Mutating a minibinder against a bacterial GCN5-related N-acetyltransferase

The starting design is a helical minibinder of 93 residues, set against a bacterial GCN5-related N-acetyltransferase. All structures and binding outcomes here are computed predictions, and none has been measured in an experiment.

Target sequence, possibly one domain of the protein: MNISIAATDDEIAACYPIMHQLRPHLTQSEFVPRIRRLMEMGYRLAALTDEGEVVAVAGFRFGENLAWGRFLYVDDLVTDANRRSRGYGSALLNWLKQHAAAAGCDQLHLDSGTWRKDAHRFYEREGMRLSSFHFVSAVRAE

Starting binder: GLSLEEIREAQKTGALSSAEIARRLVEALRRKKGFDPAVADRLEAFLARLGDDRRAEVLNSAIEVALQEDDPAELSRSVDRLVAYNEAQERSQ

Here is the predicted structure of the unmutated complex.
């Protein structure tokens, strides 16, 4: 099992089947261009490969604010639904923590939808704590 | 010596043991002009204490850190922080 940052178009494209499980609105043809656009703004894509296949992915970015200091924010964390309970989520989350520490971050942050009960249990088991509520408002006209 | 890209490929394919990957990574870091030799020594000593699975986990992170940072002084600081974080995790076990 190996974890690396996707750099080439082929490496990015290999993440699509897994990322699509979390983000079903994304099409295959738009995926690589969309990831490249996000990368211009600091997004990075980590892929966990096992036996030659991508089986988990994480999209993340670095930031800094007054409340958290320097942080790594996990935008996307997806384990292949057909291969759950093999430790892939834990391995990828541990890698993200190590990557954040190496970069000099104070904290790792993520948000998880209120309906994702299994994910909440997983994050708590992995040593994360619930710290705040996330509020959203639409600002674009329909 | 192997390049960082060759080291990552060897880890990815399982061509070398985690102990051999660790040795190759430390050698590659020592070859970088401006990389702090004390940090290389610290990484080497820490990796030597780990079992194979834990060493491979740390190496996944260390190799990517080394591939992403071209500045030897910044890389030294990043590797040093990586080791410190993992040392703290070992003590909390």
């Amino acid at each position: 099992m190996n974890i690396s940052i996707a750099a080439t178009d082929d490496e990015i494209a290999a993440c699509y089947p897994i990322m699509h499980q979390l983000r079903p609105h994304l099409t295959q043809s738009e995926f690589v261009p969309r990831i490249r656009r996000l990368m211009e703004m600091g997004y990075r894509l980590a892929a966990l490969t096992d036996e030659g296949e991508v089986v988990a992915v994480a999209g993340f970015r670095f930031g800094e604010n007054l409340a958290w200091g320097r942080f790594l924010y996990v935008d996307d964390l997806v384990t292949d639904a057909n291969r759950r309970s093999r430790g892939y989520g834990s391995a990828l989350l541990n890698w993200l923590k190590q990557h954040a520490a190496a970069a000099g971050c104070d904290q790792l942050h993520l948000d998880s939808g209120t309906w994702r009960k299994d994910a909440h249990r997983f994050y708590e088991r992995e040593g994360m704590r619930l710290s705040s509520f996330h509020f959203v408002s639409a600002v674009r006209a329909e | 010596g192997l390049s960082l890209e060759e080291i990552r490929e060897a880890q990815k394919t399982g061509a070398l043991s985690s102990a051999e990957i660790a040795r190759r990574l430390v050698e590659a870091l020592r070859r970088k002009k401006g990389f702090d030799p004390a940090v290389a020594d610290r990484l080497e000593a820490f990796l030597a204490r780990l079992g194979d699975d834990r060493r491979a986990e740390v190496l996944n992170s260390a190799i990517e850190v080394a591939l992403q940072e071209d500045d030897p002084a910044e890389l030294s600081r990043s590797v040093d922080r990586l080791v410190a974080y993992n040392e703290a995790q070992e003590r909390s076990q």

The binder's fourth helix lies against the target's first strand and a neighboring helix. Binder Asn60 and Glu64 hydrogen bond to the strand backbone at target Ile3 and Ile5, respectively, and both contact target Trp95. The fifth helix covers target Gln98, Ala101 and Ala102, while binder Lys12, on the first helix, rests against target Asn2. This design is the current lead until a variant beats it.

Trial 1. With isoleucine in place of Glu57, threonine in place of Ser78 and glycine in place of Arg81, predicted binding is weaker. In the lead, Glu57 hydrogen bonds to target Asn94, and the other two to the backbone of target Ala102. The variant cannot be placed reliably, so its contacts are unknown, though glycine may also loosen the fifth helix.

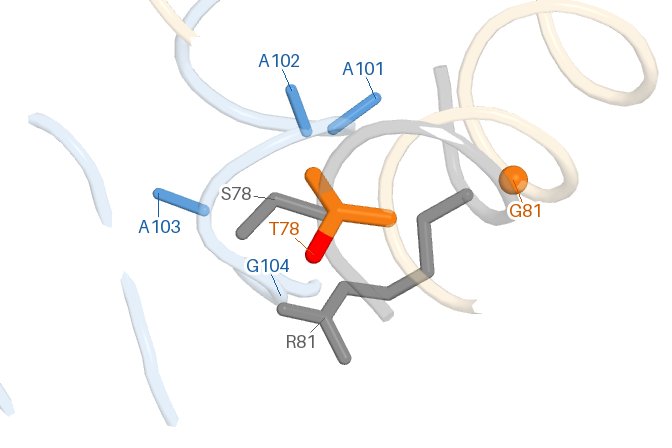
Glycine at binder position 81 and threonine at 78 near target Ala102 and Gly104, with old side chains gray, new ones orange and target residues blue. These views use one predicted model apiece and draw its polar contacts as dashes; the description keeps to bonds found in a majority of the models.

Trial 2. Serine in place of Arg81 and isoleucine in place of Tyr85 weaken predicted binding. The original pair covers the end of the target helix, from Gln98 to the loop residue Gly104. No dependable pose emerges, but shorter side chains plausibly cannot span that surface.

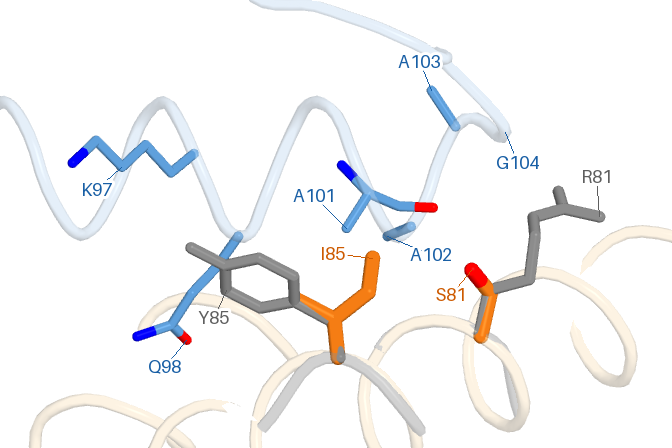
Binder Ile85 and Ser81, overlaid on the earlier pose, near target Gln98, Ala101 and Ala102.

Trial 3. Glutamine goes in place of both Glu64 and Arg81, and predicted binding is weaker. Each original residue hydrogen bonds to target backbone, at Ile5 and Ala102 respectively. Neutral glutamine may be a poorer partner there, although the variant's placement is too uncertain to tell.

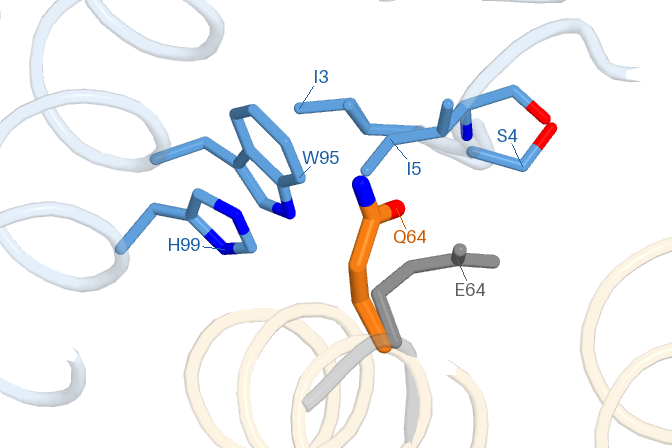
Binder Gln64, overlaid on the earlier pose, beside target Ser4, Ile5 and Trp95.

Trial 4. Glutamate in place of Arg8 with arginine in place of Tyr85 gives weaker predicted binding. At this stage Arg8 only grazes target Ser4 and Ile5, whereas Tyr85 lies against target Gln98 and Ala101. Losing that ring may matter, but there is no trustworthy pose to check.

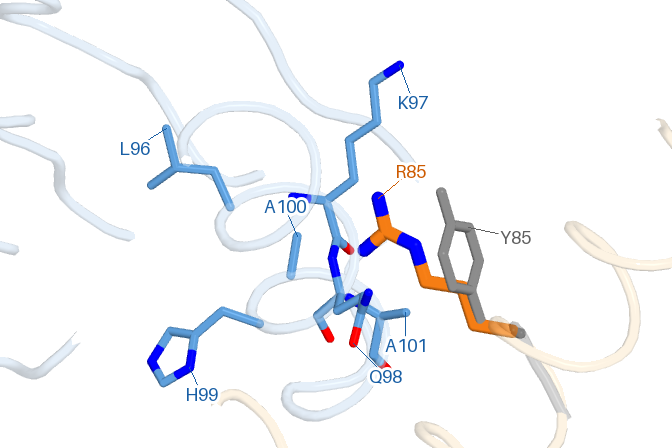
Binder Arg85, overlaid on the earlier pose, near target Gln98 and Ala101.

Trial 5. With tyrosine in place of Gln68 and arginine in place of Ser78, predicted binding is stronger, and both mutations carry forward. Arg78 gives up serine's hydrogen bond but reaches across target Ala102 and Ala103. Tyr68 only brushes target Ile5 and nearby residues. Binder Gln11 and Asn60 also gain hydrogen bonds to target Asn2, so the benefit may be partly indirect.

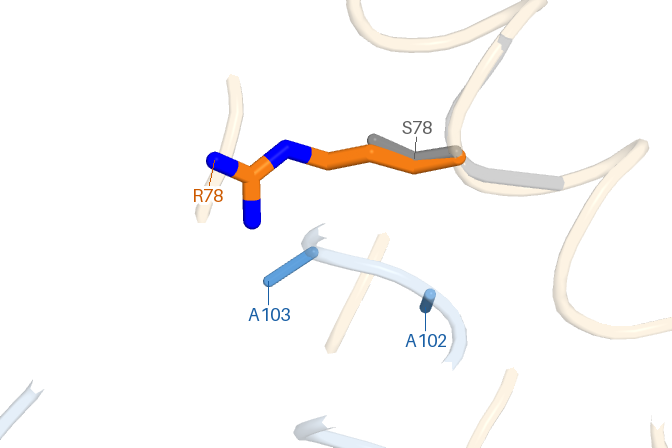
Arginine in place of binder Ser78, beside target Ala102 and Ala103.

Trial 6. Lysine in place of Gln11, asparagine in place of Glu57 and glutamate in place of Asp80 strengthen predicted binding, making this the current lead. Lys11 keeps the hydrogen bond to target Asn2, position 57 remains marginal, and position 80 has no lasting contact before or after. Binder Asn60 even loses its bond to target Asn2, so the contacts do not explain the gain.

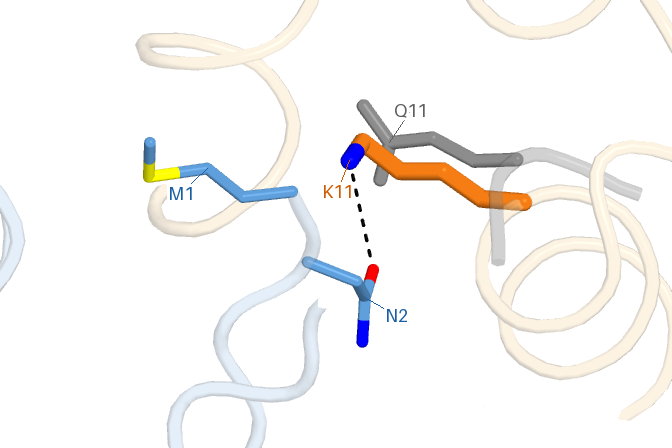
Lysine in place of binder Gln11, beside target Met1 and Asn2.

Trial 7. Tyrosine in place of Glu64 and glutamine in place of Arg78 make predicted binding much weaker. Tyr64 keeps target Ile5 and Trp95 but trades Ser4 for His99, and Gln78 no longer reaches target Ala103. Binder Arg8 loses the hydrogen bond it now makes to the backbone of target Ile5, perhaps because the bulky ring disturbs the fit along the strand.

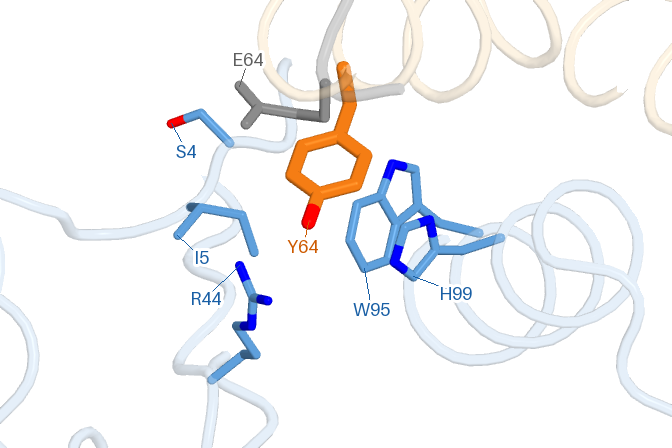
Tyrosine in place of binder Glu64, among target Ile5, Trp95 and His99.

Trial 8. With alanine in place of Ser61, valine in place of Arg81 and glutamine in place of Leu82, predicted binding is far weaker. In the lead, Ser61 and Leu82 both sit against target Gln98. The new arrangement is uncertain, but valine's side chain cannot reproduce arginine's hydrogen bond to target Ala102.

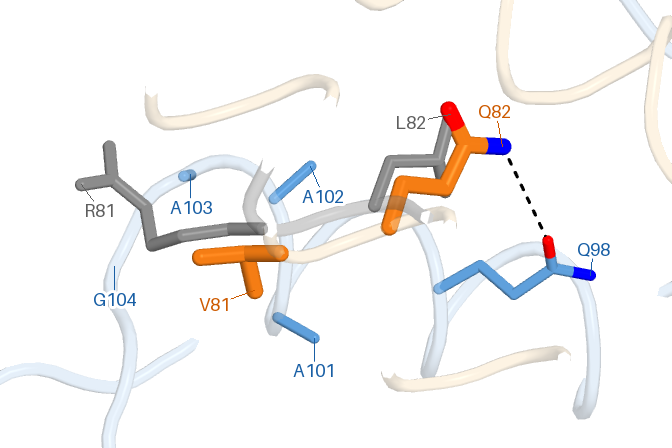
Binder Val81 and Gln82 near target Gln98, Ala102 and Gly104.

Trial 9. Proline in place of Arg78 and methionine in place of Arg81 yield weaker predicted binding. Pro78 hardly reaches target Ala102, and Met81 keeps contact with target Gly104 but loses the backbone hydrogen bond. Binder Val65 settles against target Ala102, apparently too little to compensate. Proline may also strain the helix.

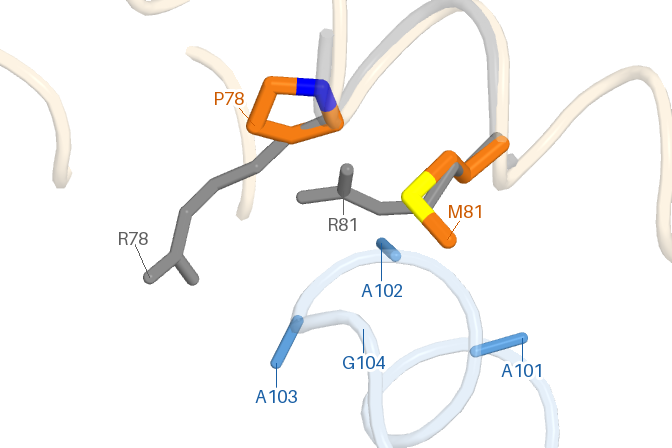
Binder Met81 and Pro78 beside target Ala102, Ala103 and Gly104.

Trial 10. Serine goes in place of Asn60, aspartate in place of Glu64 and leucine in place of Val65, and predicted binding is much weaker. Some new contacts look attractive: Asp64 forms a salt bridge with target Arg44 and a hydrogen bond to target His99, and Leu65 meets target His99 and Ala102. However, the shorter residues at 60 and 64 lose packing against target Asn2, Ile3 and Ser4, and binder Glu9 approaches the similarly charged target Glu11. Those costs may outweigh the gains.

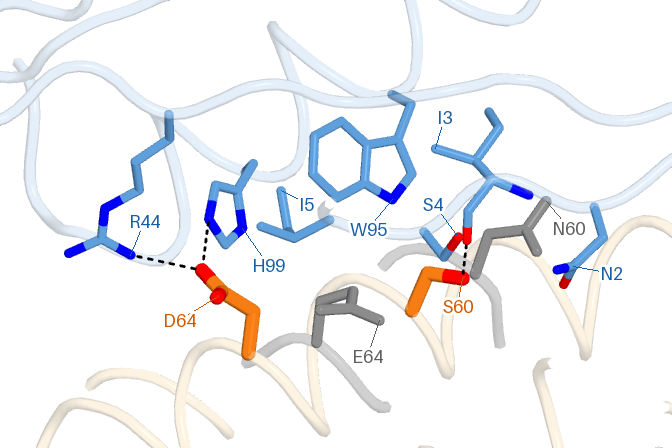
Binder Ser60 and Asp64 among target Ile3, Ile5, Arg44, Trp95 and His99.

Trial 11. Leucine in place of Lys11 and threonine in place of Val65 leave predicted binding far weaker. Leucine's side chain cannot hydrogen bond to target Asn2, while position 65 stays peripheral. Binder Arg8 and Asn60 also lose hydrogen bonds to target Ile5 and Trp95, respectively. This suggests a wider loosening that a new bond from binder Asn57 to target Gln98 does not offset.

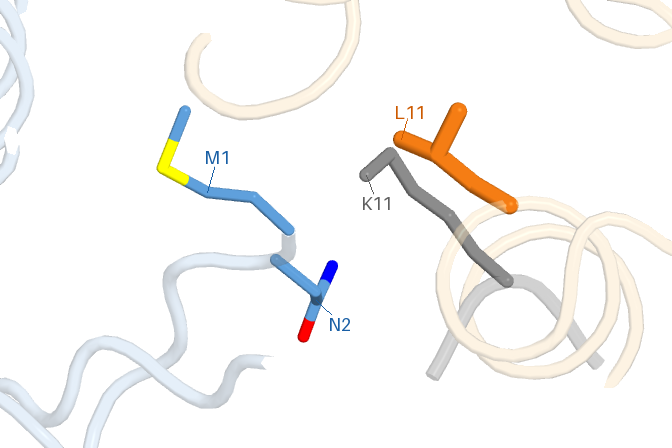
Leucine in place of binder Lys11, beside target Met1 and Asn2.

Trial 12. With arginine in place of Ser61, glutamine in place of Tyr68 and valine in place of Leu82, predicted binding is much weaker. Tyr68 only skims target Arg44 in the lead, while the other two flank target Gln98. Arginine might crowd that spot and valine fall short of it, but no reliable pose confirms this.

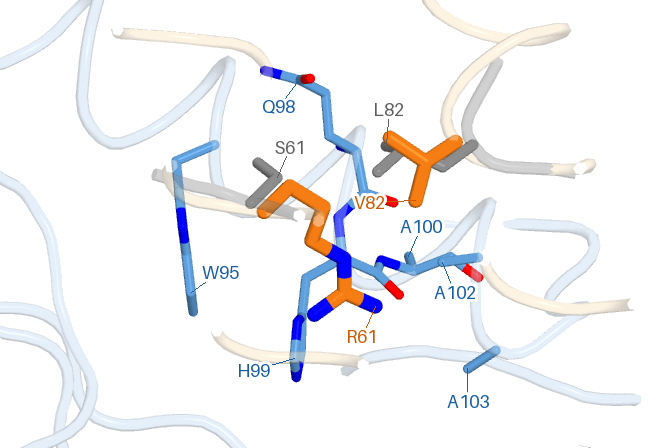
Binder Arg61 and Val82, overlaid on the earlier pose, near target Trp95, Gln98 and Ala102.

Trial 13. Glutamate in place of Arg8 and alanine in place of Arg81 weaken predicted binding sharply. Position 8 loses its salt bridge with target Glu11 and its hydrogen bond to target Ile5, and Ala81 scarcely reaches target Ala101 and Ala102. Binder Glu64 also stops packing against target Ile5, so both ends of the interface seem to suffer.

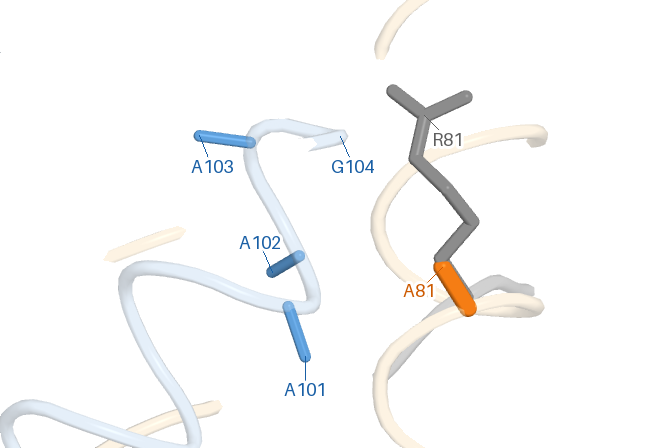
Alanine in place of binder Arg81, near target Ala101 through Gly104.

Trial 14. Glutamate in place of Arg24 with glutamine in place of Tyr68 gives stronger predicted binding and becomes the current lead. The restored Gln68 rests against target Ile5 again, while position 24 has no stable target contact either way. The recovered packing is a plausible cause, though an effect of the charge reversal cannot be excluded.

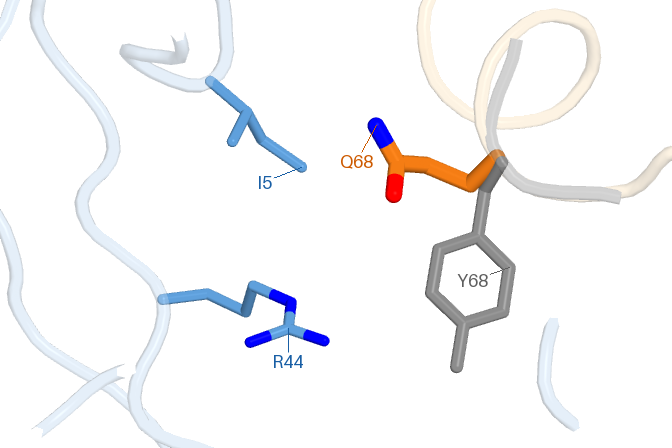
Glutamine in place of binder Tyr68, near target Ile5 and Arg44.

Trial 15. With tyrosine in place of Arg8 and asparagine in place of Val58, predicted binding is far weaker. Tyrosine cannot form arginine's salt bridge with target Glu11. Val58 has only a glancing contact with target Gln98, so a polar residue there might instead unsettle the binder's own fold. The variant's pose is too uncertain to separate these ideas.

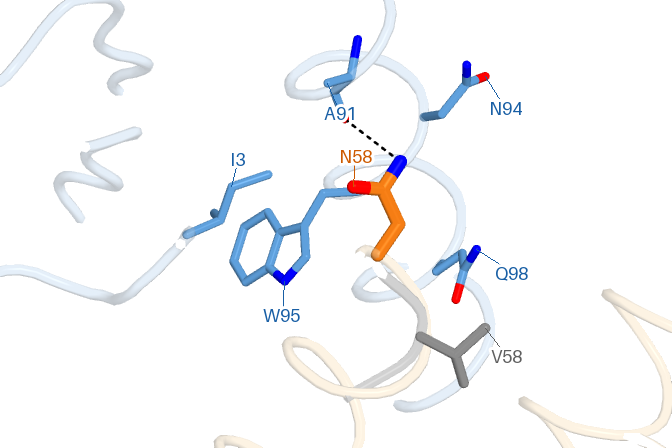
Asparagine in place of binder Val58, near target Asn94, Trp95 and Gln98.

Trial 16. Leucine in place of Asn60 and tryptophan in place of Arg78 make predicted binding much weaker. Trp78 covers target His99, Ala102 and Ala103, but Leu60 keeps none of asparagine's contacts with target Asn2, Ile3 and Trp95. The binder shifts, picking up target Arg86 and Ala91 while losing the salt bridge to target Glu11 and a hydrogen bond to target Gln98. Losing the polar anchor at 60 may be what lets it slide.

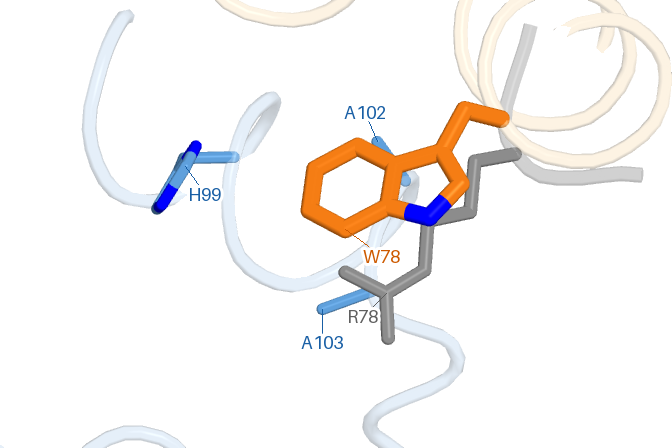
Tryptophan in place of binder Arg78, beside target His99, Ala102 and Ala103.

The best design is the one from trial 14, with a confidently modelled interface and much stronger predicted binding than the start. It carries Lys11, Glu24, Asn57, Arg78 and Glu80, with position 68 back to its original glutamine.

Final binder: GLSLEEIREAKKTGALSSAEIARELVEALRRKKGFDPAVADRLEAFLARLGDDRRANVLNSAIEVALQEDDPAELSRRVERLVAYNEAQERSQ

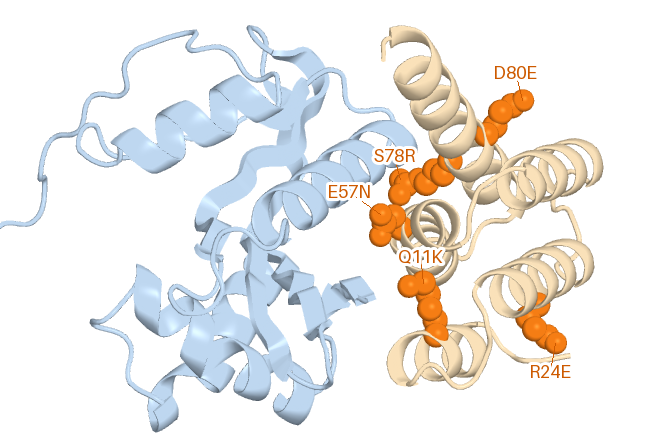
The final complex, with the target pale blue, the binder pale orange and side chains that differ from the start as orange spheres.

The predictions favor a binder that holds both the target's first strand and the end of the adjacent helix. Along the strand, that means polar side chains with enough reach: binder Asn60 and Glu64 for the backbone of target Ile3 and Ile5, Arg8 for that backbone and nearby target Glu11, a hydrogen bonding residue at 11 for target Asn2, and Gln68 against target Ile5.

Along the helix, they favor a small Ser61, a hydrophobic Leu82, an aromatic Tyr85 and a polar Asn86 around target Gln98. Long arginines at binder positions 78 and 81 cover target Ala102 through Gly104, even though Arg78 sits near the positive target Arg70. Every variant that replaces Arg81 has weaker predicted binding.

The changes to avoid are shortening these anchors, swapping their hydrogen bonding groups for hydrophobic ones, and bringing negative charge near target Glu11. Since every trial combines mutations, each preference at a single position remains an inference.